A phenylalanine on a strand of Imm1, an immunity protein from Paenibacillus, is the landmark of this binding site: both the first and third binding loops of the starting nanobody lean on it. Around it lie more hydrophobic strand residues, mixed with polar and acidic ones.

Target sequence: MIKSISIDAWNGATFKEEIVVNPTWTDTLSILRKLDGDKFTLVFFEVSDTDSALVGGGPEYFIVSITIDDSIYTLMNDKQGNSEIPLVAGGQLGNYCDNICIELIPMLEVIRYFYETGKLLELHKWKQE

Starting nanobody (VHH), 123 residues: EVQLVESGGRLVRTGGSLRLSCAASGATSRIQVMGWFRQAPGKEREVVAAILVRIDQTTHASFVKGRFTISRDNAKNTVYLQMNSLKPEDTAVYYCAAAFNPYAVEPEDYDYWGQGTQVTVSS

Predicted structure:
């Protein structure tokens, strides 16, 4: 079960952490939909000492990292990785290979499955880090 | 528990370069942020650079702009601080730190600390 979900809320050079303890799926969806790559750039899911998830970026593309049993997985799409996309995560601009830049719907699918089951949605491609 | 071991601090001349290393061991999968801090005599500990390790997102303090770069070697659970164009005012003890909270910024937000490594920049 998800213990908490948090998101950064930027105001210029400073930010405030907004946290929801024991979130419902409705809470989770609402928070994930805030990600705009500007004011809101990083969502963190705390599950246990060994399990967590992190979603950065927005509004169009996201980086998705899920940790299960201390193993770290990055969600991949079907692109070749031949180009980079600029994304803001944690309030910082970075350039990411296009094959890990995930669109909204796939991001929500894998996060919902993780929320409900604590597992990776194996229909999607994952890179174990 | 996480253990952090810094290395690489030494005496260098103004304008010189130095690379610090920090090796992490223990519960490293829980680490969300690693950072470099420094503390000069009589000064408060201040952030130099940090990295959000899951997505390699980095930040650098304005006072080191373009001179220092944090980087990471995922396979070795090691972060580095490459220090170029060193100035006497960079003289300090440099600390590696790790946080389980991805929003860590200030020293108080970090859960584990190394012992520190002395960097001295001579005129």
């Amino acid at each position: 079960m998800i213990k908490s979900i948090s998101i950064d809320a930027w105001n210029g050079a400073t930010f405030k952490e907004e946290i929801v303890v024991n979130p419902t799926w409705t809470d989770t969806l609402s928070i994930l939909r805030k990600l705009d790559g500007d004011k809101f750039t990083l969502v963190f899911f705390e599950v246990s000492d060994t399990d967590s998830a992190l979603v950065g970026g927005g509004p169009e593309y996201f980086i998705v990292s899920i940790t299960i049993d201390d193993s770290i997985y990055t969600l991949m799409n079907d692109k070749q990785g031949n180009s980079e996309i600029p994304l803001v995560a944690g309030g910082q601009l970075g350039n990411y290979c296009d094959n890990i830049c995930i669109e909204l719907i796939p991001m929500l699918e894998v996060i919902r499955y993780f929320y409900e089951t604590g597992k990776l949605l194996e229909l999607h491609k994952w890179k174990q880090e | 528990e996480v253990q952090l071991v810094e290395s690489g601090g030494r005496l260098v001349r103004t304008g010189g370069s130095l690379r610090l290393s920090c090796a992490a061991s223990g519960a490293t999968s829980r680490i969300q942020v690693m950072g470099w801090f420094r503390q000069a005599p009589g000064k408060e500990r201040e952030v130099v650079a940090a990295i959000l390790v899951r997505i390699d997102q980095t930040t650098h303090a304005s006072f080191v702009k373009g001179r220092f770069t944090i980087s990471r070697d995922n396979a070795k659970n090691t972060v580095y601080l490459q220090m170029n164009s060193l100035k006497p005012e960079d003289t300090a003890v440099y600390y590696c730190a790790a946080a389980f909270n991805p929003y860590a910024v200030e020293p108080e937000d970090y859960d584990y600390w190394g012992q520190g490594t002395q960097v001295t920049v001579s005129s």

All structures here are computed, and the effect of each mutation is judged from a prediction of the interface, with nothing measured. Numbering runs sequentially along each chain and follows no antibody scheme.

That phenylalanine is target F44, met by binder Q32 from CDR1 and by P102 and Y103 from CDR3. In CDR2, binder I55 rests against target I63 and binder T59 against target Q92, while R30 in CDR1 forms a salt bridge with target D49.

What does V to K at position 105 do in CDR3, where the binder's valine lies against target F15? The variant outperforms the starting design in silico. K105 keeps the contact with F15 and adds a hydrogen bond to the backbone of target G90. Lysine probably suits this spot because its hydrocarbon stem can lie along an aromatic ring while its amino group reaches a polar partner. This variant becomes the running best.

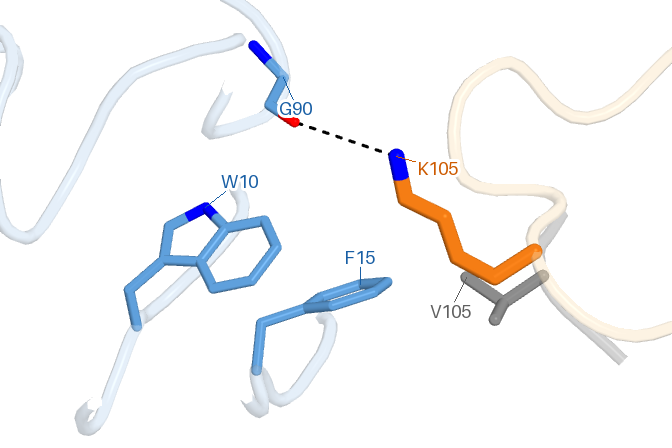
V to K at position 105, with the old side chain in gray, the new one in orange, and target W10, F15 and G90 in blue. These views use one predicted model apiece and draw its polar contacts as dashes; the description keeps to bonds found in a majority of the models.

How does R to A at position 54 fare, given that this CDR2 arginine touches target I72 in the running best? It comes out ahead in the prediction and is carried forward. Binder A54 sits against target L54, and its backbone hydrogen-bonds to target S65. Elsewhere, binder L52 gains contact with target L54, binder N101 bonds to target E17, and binder S29 shifts its packing from target D70 to T50. A small side chain may let the loop settle closer to the target's strands.

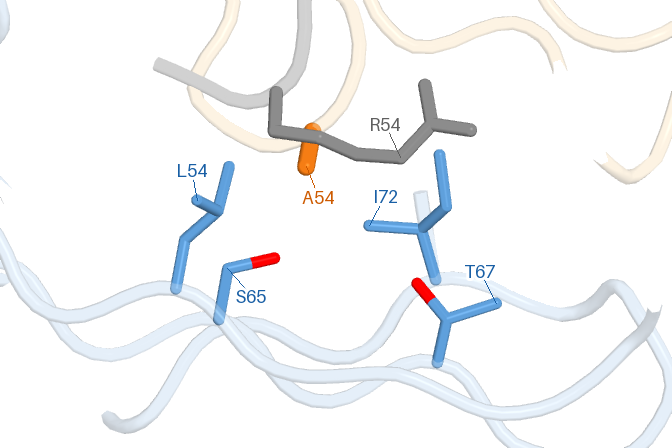
R to A at position 54, with target L54, S65, T67 and I72.

Binder Q57 in CDR2 rests on target Q92 and hydrogen-bonds to target Y96 and the backbone of A89 and Q92. What follows from Q to L at position 57? The mutation is predicted to be very harmful, so Q57 stays. Leucine touches A89 and Q92 but makes none of those bonds. One possible cost is that a nonpolar group now covers backbone atoms that need a polar partner or water.

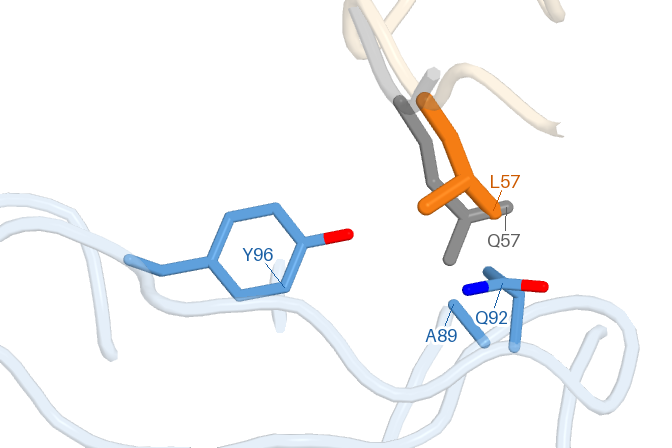
Q to L at position 57, with target A89, Q92 and Y96.

What about V to I at position 53, a CDR2 residue that only grazes target I72? This variant outperforms the running best in silico and takes its place. Isoleucine likewise just brushes I72, and binder S29 loses its packing against target T50. These contacts do not explain the gain. The running best now carries I53, A54 and K105.

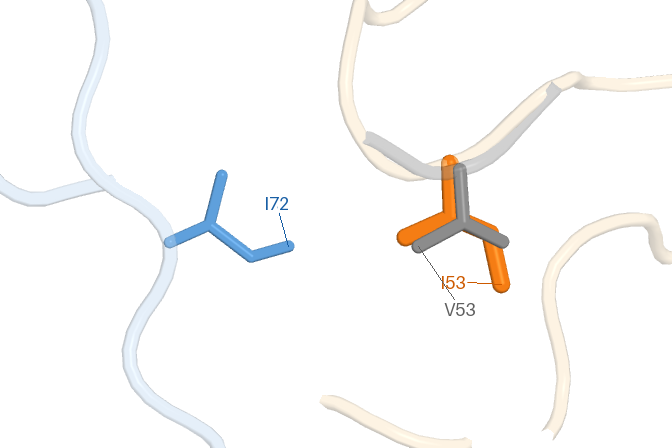
V to I at position 53, with target I72.

In CDR3, binder N101 hydrogen-bonds to target E17. How does N to Y at position 101 compare? It comes out behind in the prediction and is set aside. Tyrosine both bonds to E17 and lies against it. Binder S29 gains a bond to the backbone of target D49 and packing against D70, while binder I55 loses touch with target L54. The ring may shift the binder's seating in a way the added contacts do not repay.

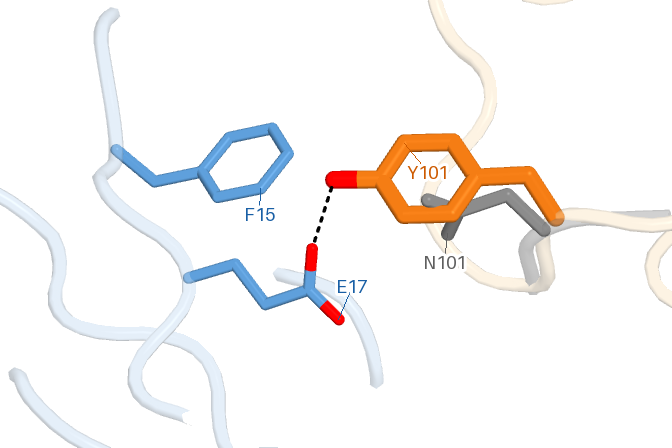
N to Y at position 101, with target F15 and E17.

What happens with P to Y at position 102, where the CDR3 proline nestles against target F44 and L54? The variant underperforms by a wide margin in silico, and proline is retained. The prediction cannot place this binder reliably, so there are no new contacts to read. Proline is compact and restrains the backbone, and tyrosine plausibly disturbs both the fit and the shape of the loop.

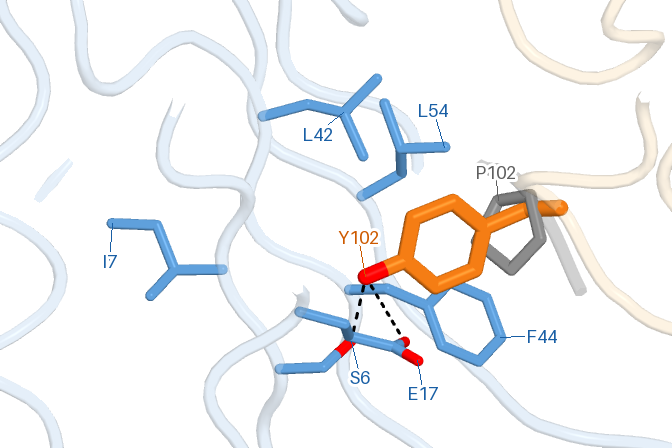
P to Y at position 102, with target S6, I7, E17, L42, F44 and L54.

Binder Q57 lies against target A89 and Q92, bonding to their backbone and to Y96. What is the effect of Q to S at position 57? It is predicted to be harmless but no real help, and the running best keeps Q57. Serine scarcely reaches those target residues, while binder L52 gains contact with target L42. The glutamine's hydrogen bonds therefore seem dispensable, which suggests that leucine's penalty comes from what it puts here more than from what it removes.

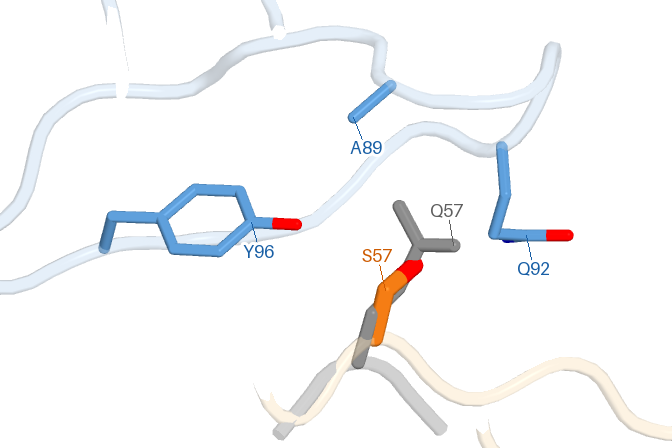
Q to S at position 57, with target A89, Q92 and Y96.

How does the design respond to S to R at position 29, where the CDR1 serine hydrogen-bonds to target D70? It underperforms the running best in silico, and the mutation is dropped. Arginine lies against target T50 and D70 and forms a salt bridge with D70. The charges match, but confining a long, flexible side chain and stripping away its water may cost more than the pairing returns.

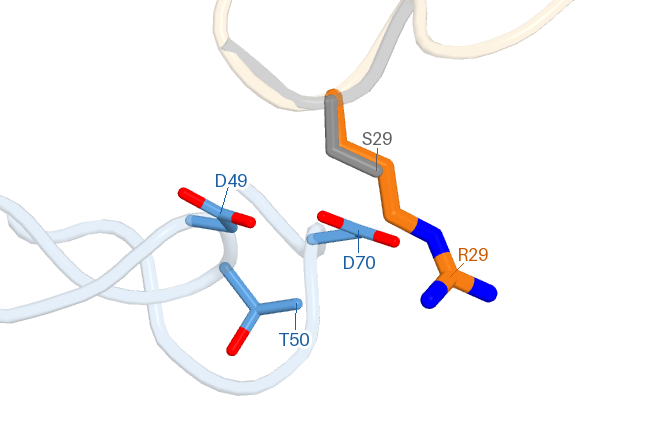
S to R at position 29, with target D49, T50 and D70.

And S to H at position 29, replacing the same serine and its bond to target D70? This mutation is predicted to be harmful and is not kept. Histidine touches target D49, T50 and D70 without making the hydrogen bond. Taken with arginine, it suggests that bulk is unwelcome beside these target loops.

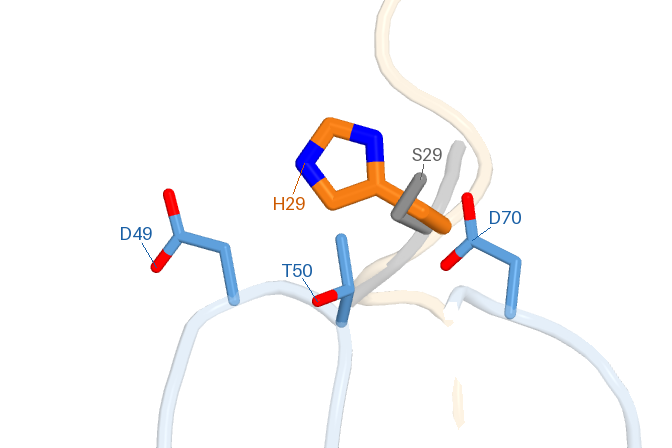
S to H at position 29, with target D49, T50 and D70.

Where does Q to K at position 57 land, given the glutamine's bonds to target Y96 and the backbone of A89 and Q92? It comes out far behind in the prediction, leaving the running best unchanged. Lysine lies along target Q92 and G94 and bonds to the backbone of L93 instead. Since serine is tolerated and leucine is not, a reasonable inference is that a larger side chain here needs the shape and neutral polarity that glutamine offers.

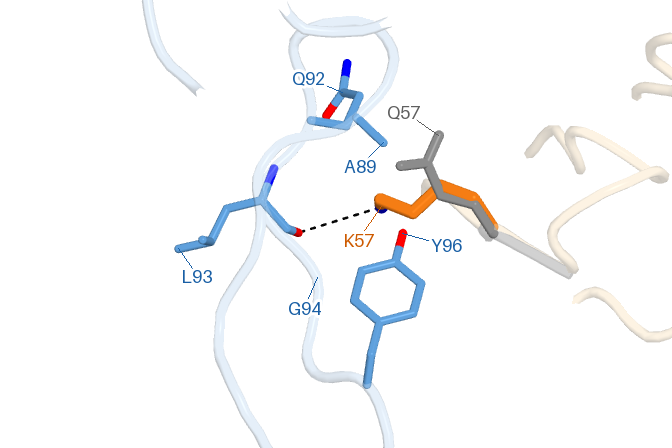
Q to K at position 57, with target A89, Q92, L93, G94 and Y96.

Binder I53 makes only glancing contact with target I72. What does I to W at position 53 bring? The variant is about level with the running best in silico, and I53 stays. Tryptophan also just skims I72. Binder R72 gains a salt bridge with target E129, while binder A54 and I55 lose contact with target L54 and A54 loses its bond to target S65. Gains and losses may offset each other.

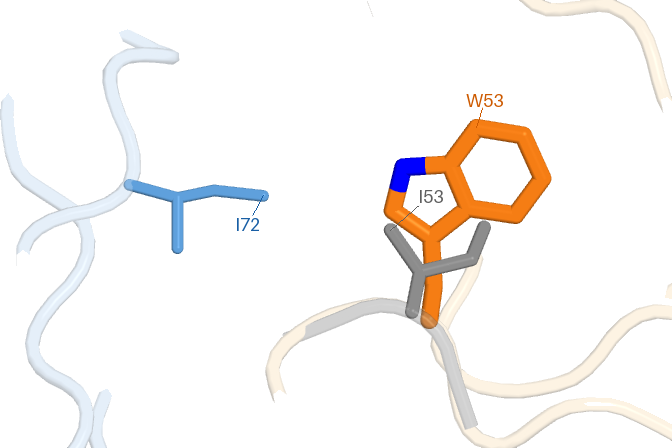
I to W at position 53, with target I72.

What comes of S to A at position 29, which removes the hydroxyl from the residue that bonds to target D70? The prediction is essentially unchanged, and the running best keeps serine. Alanine rests against target T50 and D70 with no hydrogen bond. Small size thus appears to matter more here than the bond does.

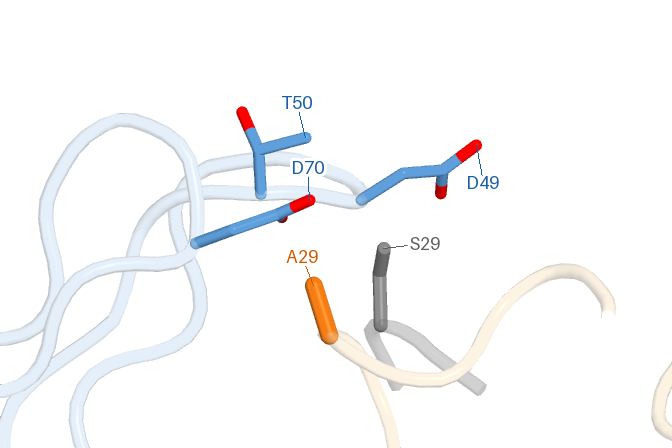
S to A at position 29, with target D49, T50 and D70.

Binder A54 touches target L54 and bonds through its backbone to target S65. How does A to L at position 54 turn out? It is predicted to be severely harmful, so alanine remains. No dependable model of the complex emerges. With alanine ahead of both arginine and leucine, the likeliest reading is that close approach to the strands leaves little room for a side chain.

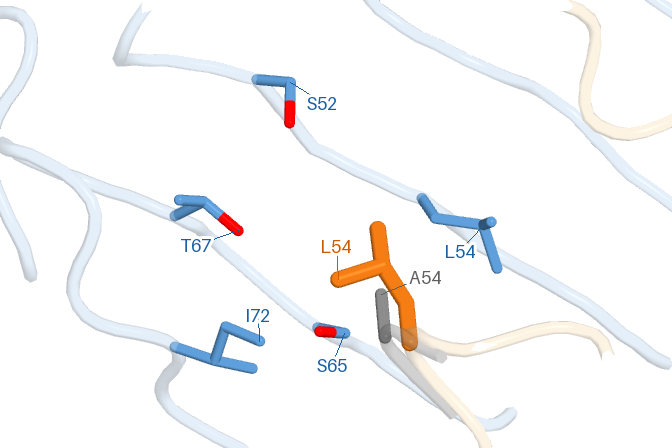
A to L at binder position 54, with target S52, L54, S65, T67 and I72.

What of I to L at position 53, which swaps the residue brushing target I72 for its isomer? The variant comes out behind in the prediction and is not carried forward. Leucine is just as marginal a partner for I72, and binder I55 loses contact with target L54. The tolerated tryptophan variant loses that contact too, so the preferences at this position remain unexplained.

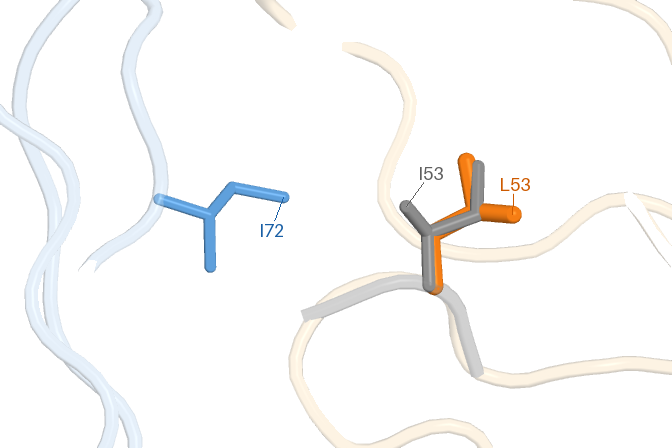
I to L at position 53, with target I72.

In CDR2, binder L52 leans on target L54. What is the result of L to F at position 52? The variant underperforms heavily in silico, and leucine is kept. Phenylalanine meets target Q92 instead. New packing appears between binder I55 and target A89, binder Q57 and target Y96, and binder P102 and target L42. Meanwhile I55 leaves target I63, and the bonds from binder A54 to target S65 and from Q57 to the A89 backbone disappear. The larger ring seems to push CDR2 out of its seat.

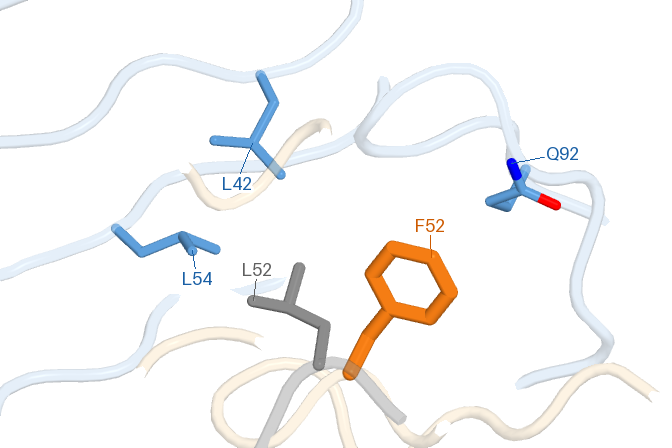
L to F at position 52, with target L42, L54 and Q92.

Binder Y103 in CDR3 lies among target S6, I7, D8, F15, E17, L42 and F44, hydrogen-bonding to the S6 side chain and the backbone of S6, I7, L42 and F44. What does Y to H at position 103 do? It is predicted to be harmless, with no clear gain, so Y103 stays. Histidine keeps the bond to the S6 side chain and the packing against I7, D8, F15, E17 and L42. The backbone bonds are gone, as is the contact of binder I55 with target L54. A polar aromatic ring may supply most of what this pocket needs.

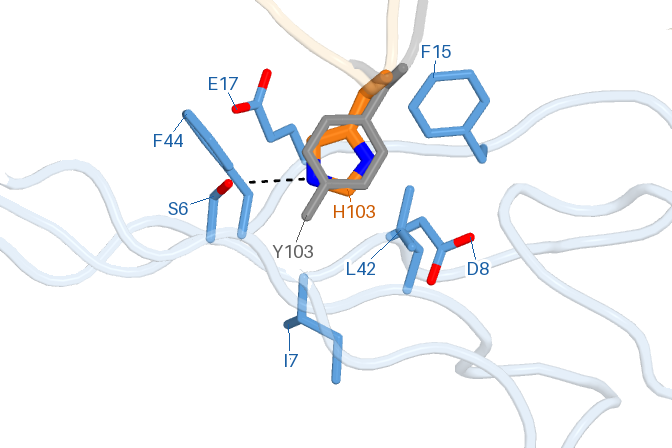
Y to H at position 103, with target S6, I7, D8, F15, E17, L42 and F44.

How does S to L at position 29 compare with the serine that bonds to target D70? It comes out far behind in the prediction and is discarded. Leucine touches D70 without a hydrogen bond, and binder I55 loses contact with target L54. This fits a preference for small residues, and a bulky nonpolar group beside a carboxylate may be especially costly.

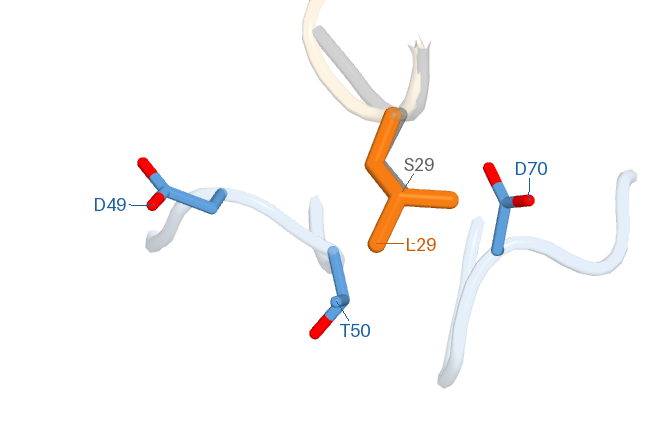
S to L at position 29, with target D49, T50 and D70.

The best design overall combines V to I at position 53, R to A at position 54 and V to K at position 105. It far outperforms the starting design in silico, and its interface is predicted with confidence.

Final sequence: EVQLVESGGRLVRTGGSLRLSCAASGATSRIQVMGWFRQAPGKEREVVAAILIAIDQTTHASFVKGRFTISRDNAKNTVYLQMNSLKPEDTAVYYCAAAFNPYAKEPEDYDYWGQGTQVTVSS

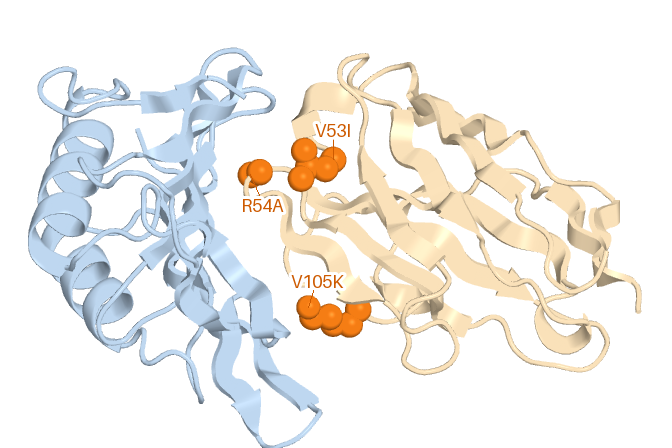
The whole final complex, with the target in pale blue, the binder in pale orange, and the side chains that differ from the start as orange spheres.

The predictions favor a binder whose CDR2 and CDR3 fit closely against the target's strands. In CDR2, that means leucine at 52 and a small alanine at 54, which join I55 around target L54. Position 57 takes a neutral polar residue, glutamine or serine, beside target A89, Q92 and Y96. Isoleucine is favored over valine and leucine at 53, with tryptophan about equal, although this position hardly meets the target.

In CDR3, they favor asparagine at 101 facing target E17, proline at 102 against target F44 and L54, a polar aromatic ring at 103, and lysine at 105, which lies along target W10 and F15 and reaches the G90 backbone. In CDR1, position 29 does best with serine or alanine next to target D70. Binder R30, Q32, I55 and T59 also form part of the interface, but no variant tests them.

The mutations to avoid, by these predictions, are bulky residues at 29 and 54, phenylalanine at 52, leucine or lysine at 57, and tyrosine at 101 or 102. On this surface, a side chain of the right size appears to count for more than an extra hydrogen bond or salt bridge.